# Designing a minibinder against FabZ

The target is 3-hydroxyacyl-[acyl-carrier-protein] dehydratase FabZ from Shewanella denitrificans.

Target sequence: MSNQLNTMDIKEILKYLPHRYPFLLIDRVLDFTRGESLHAIKNVTINEPFFQGHFPVQPVMPGVLILEAMAQATGLLAFKTMSEEPSPNVLYYFAGIDKARFKRVVGPGDQIHFHVKMIKERRGIGVFIGEAYVDGELACSAEIMCARREISK

Starting binder: GNARAREQVRELRRMVEEARDDPGQKERFQALVKQVVDSDADDELVARAAEAVNAYPDVEQERLAQ

Structure prediction before any mutation:
Amino acid sequence: MSNQLNTMDIKEILKYLPHRYPFLLIDRVLDFTRGESLHAIKNVTINEPFFQGHFPVQPVMPGVLILEAMAQATGLLAFKTMSEEPSPNVLYYFAGIDKARFKRVVGPGDQIHFHVKMIKERRGIGVFIGEAYVDGELACSAEIMCARREISK
Amino acid sequence: GNARAREQVRELRRMVEEARDDPGQKERFQALVKQVVDSDADDELVARAAEAVNAYPDVEQERLAQ
Repeated sequence: MSNQLNTMDIKEILKYLPHRYPFLLIDRVLDFTRGESLHAIKNVTINEPFFQGHFPVQPVMPGVLILEAMAQATGLLAFKTMSEEPSPNVLYYFAGIDKARFKRVVGPGDQIHFHVKMIKERRGIGVFIGEAYVDGELACSAEIMCARREISK
Repeated sequence: GNARAREQVRELRRMVEEARDDPGQKERFQALVKQVVDSDADDELVARAAEAVNAYPDVEQERLAQ
């Protein structure tokens, strides 16, 4: 039975997202549906550079970085929805956030599952609902705005 | 409607001009963009808001480049 998922490994992700170490925060896309949704993961390890400062006594992934990872997932969905090939001249960047809620601490050993849904797109501005789960529990939710930017001009 | 969106687009354009002098306005700029996108304004006005987003300087990256 062939129920093919629309996956993206790190090599493919690197074609769409300009982010690199240590700011690239998406490891893999497990599935997506153009114009609708995308499911991505990040593995959180003890080796994350932000644990040096956040916090020396207790490693906790900063909520703003969970939101940044979620925004990177929305950028991938935006690219795939537009049916655009990767281009060095176009990117989607994080343009805003609303209704952010944090429900669970995320730390070393956790795998975050991001589920992002496109709820509106107008003239290169996308609005998404995003949720992040660890062990089936909601850790973070937010409304995210991404904006298309052409950088060759 | 469109009258309100035209005022909002004018404000967005002023905020682009002032961005280097007022980096703390970025959150207000983003919120105003979302208001235009969420409105029933004509697509032409939404396109003007998108142009303002594209023109908005990345003050932090420009500062690091200097």

All structures and binding effects here are a model's predictions, presumably reasonable guesses, and none is a measurement.

## 1. K34Y+A41L

This design is expected to be a much weaker binder and is dropped. In the parent, helix 2 residue K34 forms a salt bridge with target E143, and loop residue A41 hydrogen-bonds through its backbone to target R122. Tyrosine cannot keep that charge pairing, but with no reliable placement for the variant, either mutation could be responsible.

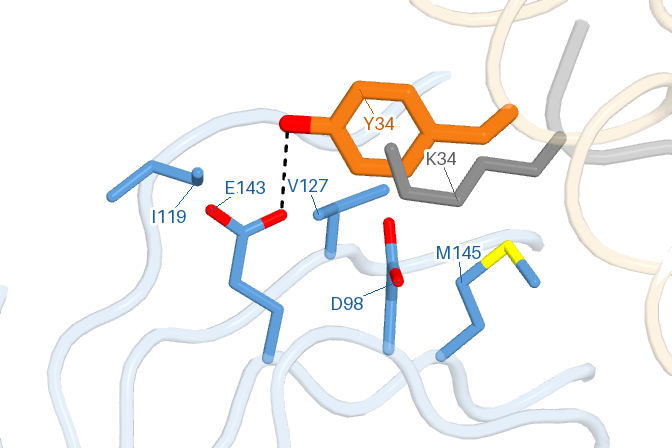
K34Y near target D98, V127, E143 and M145, with the old side chain gray, the new one orange and target residues blue. The close-ups each come from a single predicted structure, whose polar contacts are dashed; the text follows the consensus of the predictions, so the two can differ.

## 2. V37Y+D38W

The modelled interface deteriorates sharply, leaving no trustworthy pose, so the parent stays. On helix 2, V37 nestles against target K120, R122 and I125, while D38 pairs with K120. Adjacent aromatics may be too bulky here.

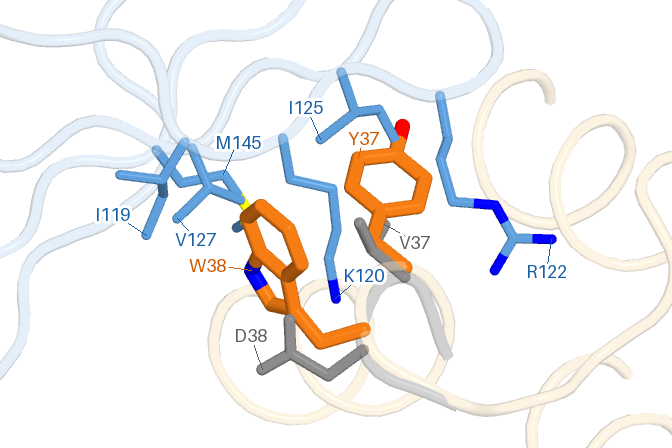
V37Y+D38W laid onto the parent's pose, near target K120, R122 and I125.

## 3. A50L+P57Y

These helix 3 mutations are predicted to improve binding, giving a new parent. A50 touched target I125, and leucine also reaches G124 and A147. P57 had no consistent partner, whereas tyrosine rests against target Y93, to which binder N54 now hydrogen-bonds. The added nonpolar contact plausibly outweighs a few losses elsewhere.

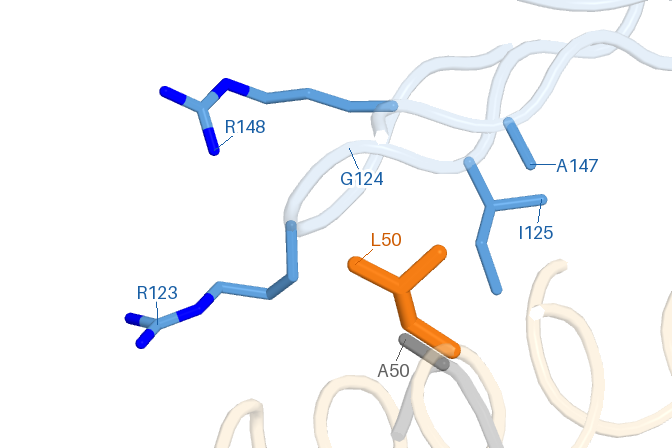
A50L beside target G124, I125 and A147.

## 4. Y57F+D58R

The pair is predicted to impair binding and is discarded. F57 still meets target Y93 and adds R149, but D58's salt bridge with R149 disappears. Replacing an acid with arginine beside another arginine is the likelier problem.

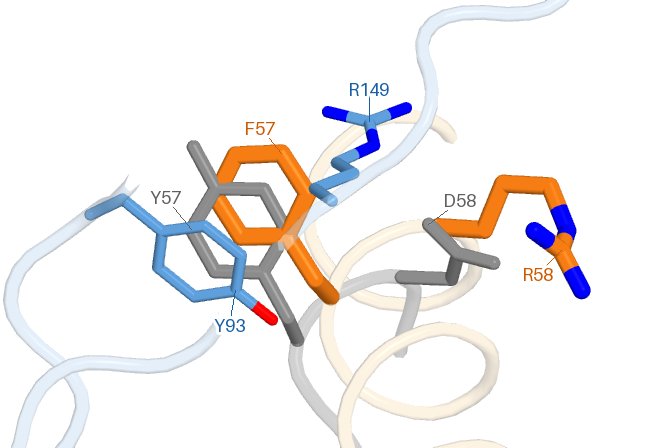
Y57F+D58R beside target Y93 and R149.

## 5. D43E+A47D

Predicted binding is essentially unchanged, and the parent is retained. On helix 3, D43 formed a salt bridge with target R122. E43 pairs with R123 instead, as does D47, where alanine only grazed it. Gains at one arginine may merely offset the loss at the other.

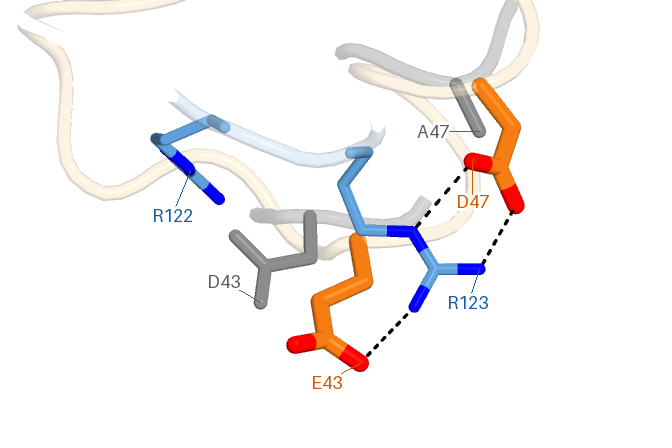
D43E+A47D beside target R122 and R123.

## 6. Q30S+D38M

The modelled interface improves, and both helix 2 mutations are kept. Serine preserves glutamine's hydrogen bond to the backbone of target A95 but gives up contact with G96. Position 38 trades a backbone hydrogen bond to target K120 for packing against it. Methionine may suit lysine's hydrocarbon stem, though its contribution is not isolated.

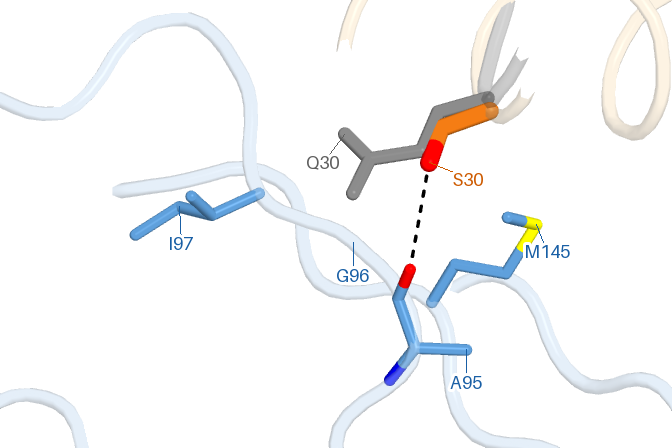
Q30S near target A95 and G96.

## 7. A47G+V53A

This design is expected to be a stronger binder and becomes the parent. The trimmed helix 3 residues behave as before: 47 skims target R123, and 53 makes a backbone hydrogen bond to target Y93. Elsewhere, binder K34 gains a salt bridge with target D98, and N54 shifts its backbone bond from target R149 to Y93. Smaller side chains may let the helices settle differently.

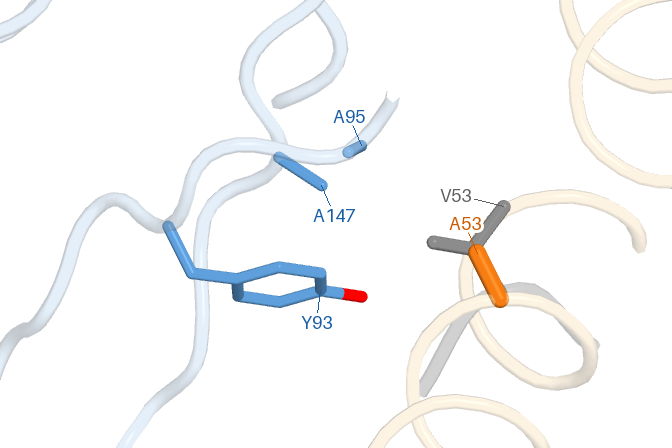
V53A near target Y93, A95 and A147.

## 8. V37A+D58T

Together these are predicted to impair binding severely, and neither is kept. Alanine removes much of the side chain that lay against target R122 and I125, while threonine cannot replace D58's salt bridge with target R149. Both losses could matter, but the variant's placement is too uncertain to say.

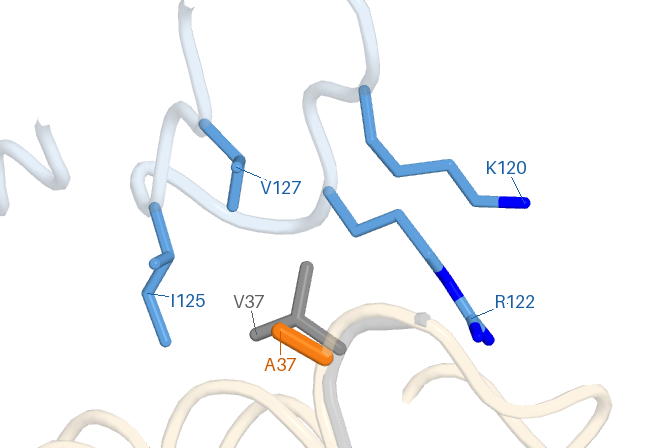
V37A laid onto the parent's pose, near target K120, R122 and I125.

## 9. V46I+Q61D

The modelled interface deteriorates, so the parent stands. On helix 3, I46 contacts target R122 and R123 just as valine did, and previously unengaged position 61 gains a salt bridge with target R149. However, binder V37 loses its backbone hydrogen bond to R122, and A53 and N54 lose theirs to target Y93. The new charge pair may pull the binder out of register.

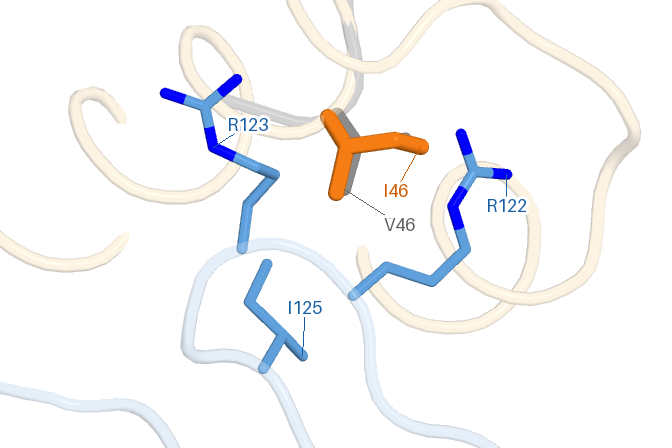
V46I beside target R122, R123 and I125.

## 10. S30Q+G47R

A much weaker binder is expected, with no dependable pose, and the design is set aside. S30 bonded to the backbone of target A95, as glutamine did in earlier parents. That makes R47 the stronger suspect, since it puts bulk and positive charge where glycine brushed target R123.

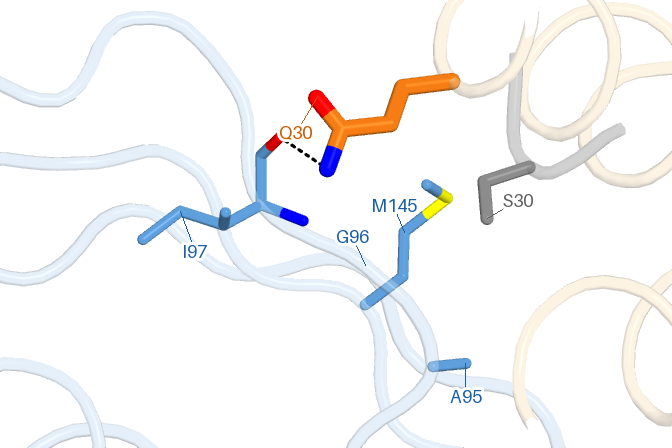
S30Q near target A95 and G96.

## 11. V36L+V46I

This combination is predicted to improve binding and is carried forward. L36 on helix 2, like valine, hardly reaches target R122, and I46 keeps the contacts with R122 and R123. Binder V33 regains target I125. These contacts explain little, but V46I also appeared in design 9, suggesting that its partner mutation makes the difference.

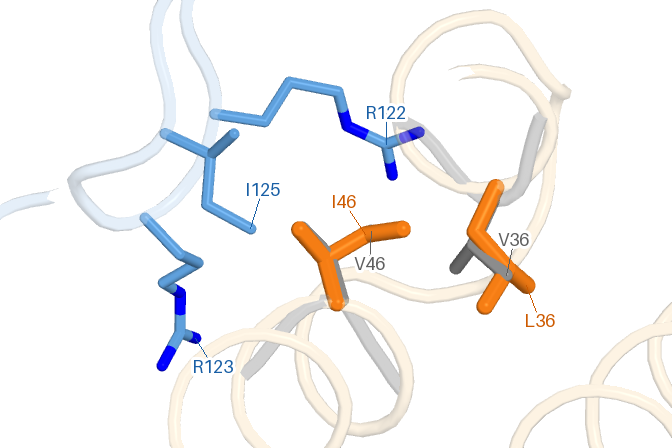
V36L+V46I near target R122, R123 and I125.

## 12. K34F+A53V

Expect a weaker binder from this pair, which is not adopted. F34 spreads across target G96, D98, V127, E143, I144 and M145 but forfeits lysine's salt bridges with D98 and E143. V53 keeps its backbone bond to target Y93, while binder S30 loses its bond to target A95. Broader packing probably compensates poorly for covering acids with an uncharged ring.

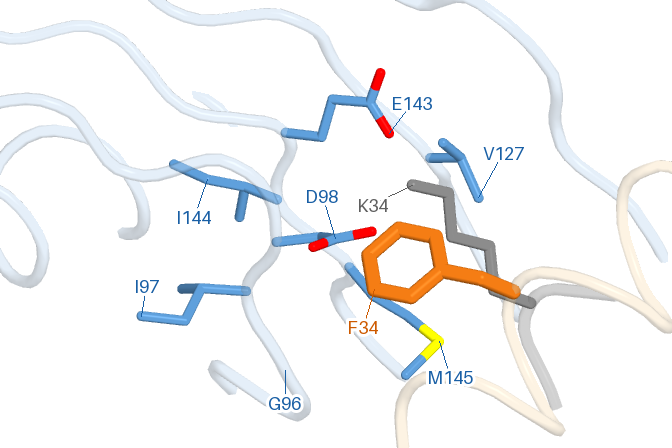
K34F among target D98, V127, E143 and M145.

## 13. L50A+N54Y

The modelled interface deteriorates, and the parent is unchanged. A50 still touches target I125. N54 hydrogen-bonded to target Y93, R148 and R149, whereas tyrosine bonds to the R123 and R148 backbones and lies along A147 through R149. Losing the bonds to Y93, including binder A53's, may be costly, as may shrinking residue 50.

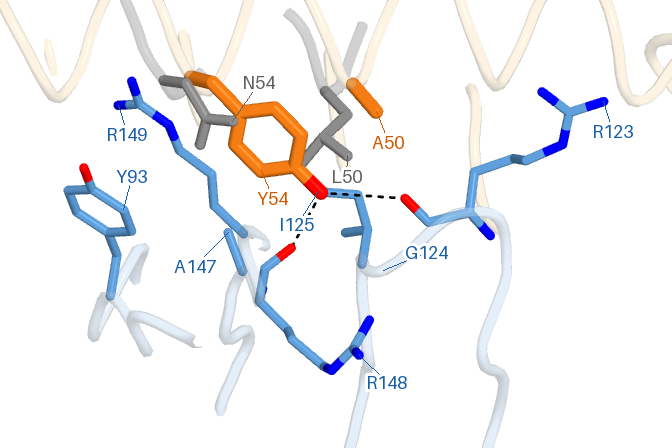
L50A+N54Y near target Y93, I125, R148 and R149.

## 14. A41E+D42G

These loop mutations are predicted to impair binding and are left behind. E41 retains alanine's backbone hydrogen bond to target R122, and position 42 remains only marginally in touch with it. The contacts offer no clear explanation, though glycine might loosen the loop.

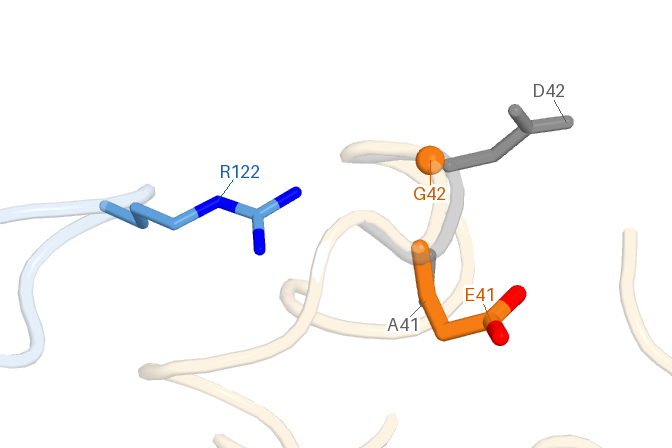
A41E+D42G beside target R122.

## 15. G47Y+Y57I

The design is expected to be a weaker binder, so the parent holds. Y47 leans on target R123, which glycine scarcely reached, and I57 touches target R149 as well as Y93. Yet binder A53 and N54 lose their hydrogen bonds to Y93, suggesting that helix 3 shifts unfavorably.

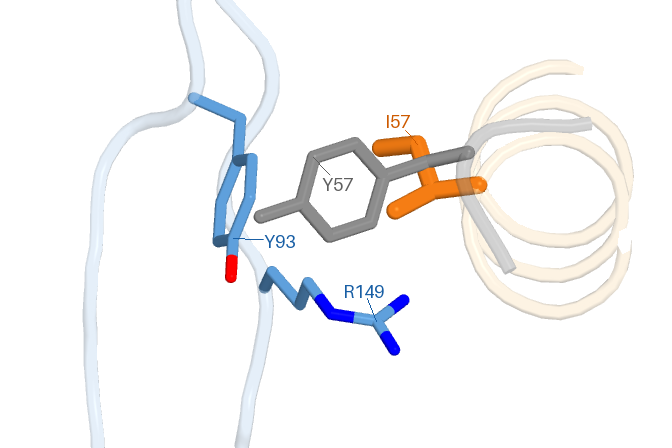
Y57I beside target Y93 and R149.

## 16. D43G+Y57M

Here the modelled interface deteriorates, and both mutations are discarded. G43 gives up aspartate's salt bridge with target R122 and its packing against R123. M57 still contacts target Y93, so the missing acid is the more visible cost, although losing the aromatic ring could contribute.

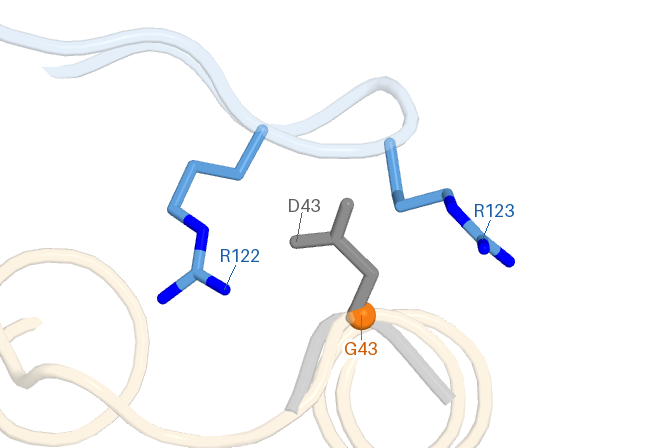
D43G beside target R122 and R123.

## 17. L36F+D43I

The pair is predicted to impair binding greatly and is rejected, with no credible pose to inspect. Isoleucine cannot replace D43's salt bridge with target R122. Since L36 was barely at the interface, phenylalanine might instead disturb the binder's own packing.

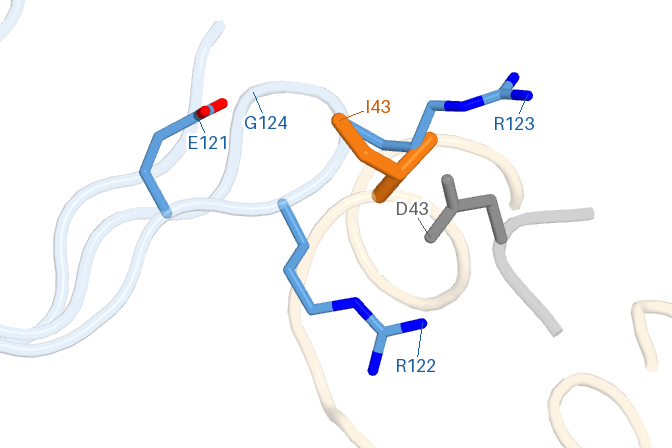
D43I laid onto the parent's pose, near target R122 and R123.

## What this target wants

The best binder is design 11, carrying Q30S+V36L+D38M+V46I+A47G+A50L+V53A+P57Y. It has a confidently modelled interface and is expected to be a much stronger binder than the start.

Final binder: GNARAREQVRELRRMVEEARDDPGQKERFSALVKQLVMSDADDELIGRALEAANAYYDVEQERLAQ

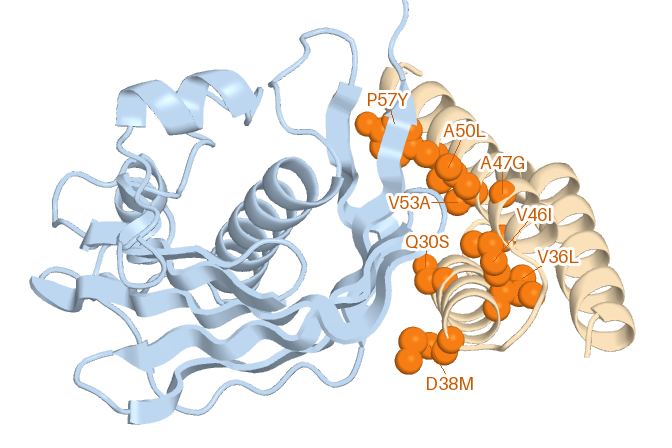
The final complex, with the target pale blue, the binder pale orange and side chains differing from the start as orange spheres.

Because mutations came in pairs, individual preferences are inferences. The predictions favor complementary charges: binder K34 against target D98 and E143, an acid at 43 near target R122 and R123, and D58 against target R149. They also favor moderately sized nonpolar side chains at binder positions 33, 37, 38, 46 and 50, covering target I125, M145 and the stems of K120, R122 and R123.

Hydrogen bonds complete the modelled interface: binder S30 to target A95, the backbone at 37, 39 and 41 to target R122, and A53 and N54 to target Y93, which binder Y57 also rests against. Small residues appear to suit binder positions 47 and 53.

The predictions argue against aromatics at binder positions 34, 37 and 54, long or bulky side chains at 47, and removing the acids at 43 or 58. They also discourage adding packing or a salt bridge at the expense of the hydrogen bonds to target Y93.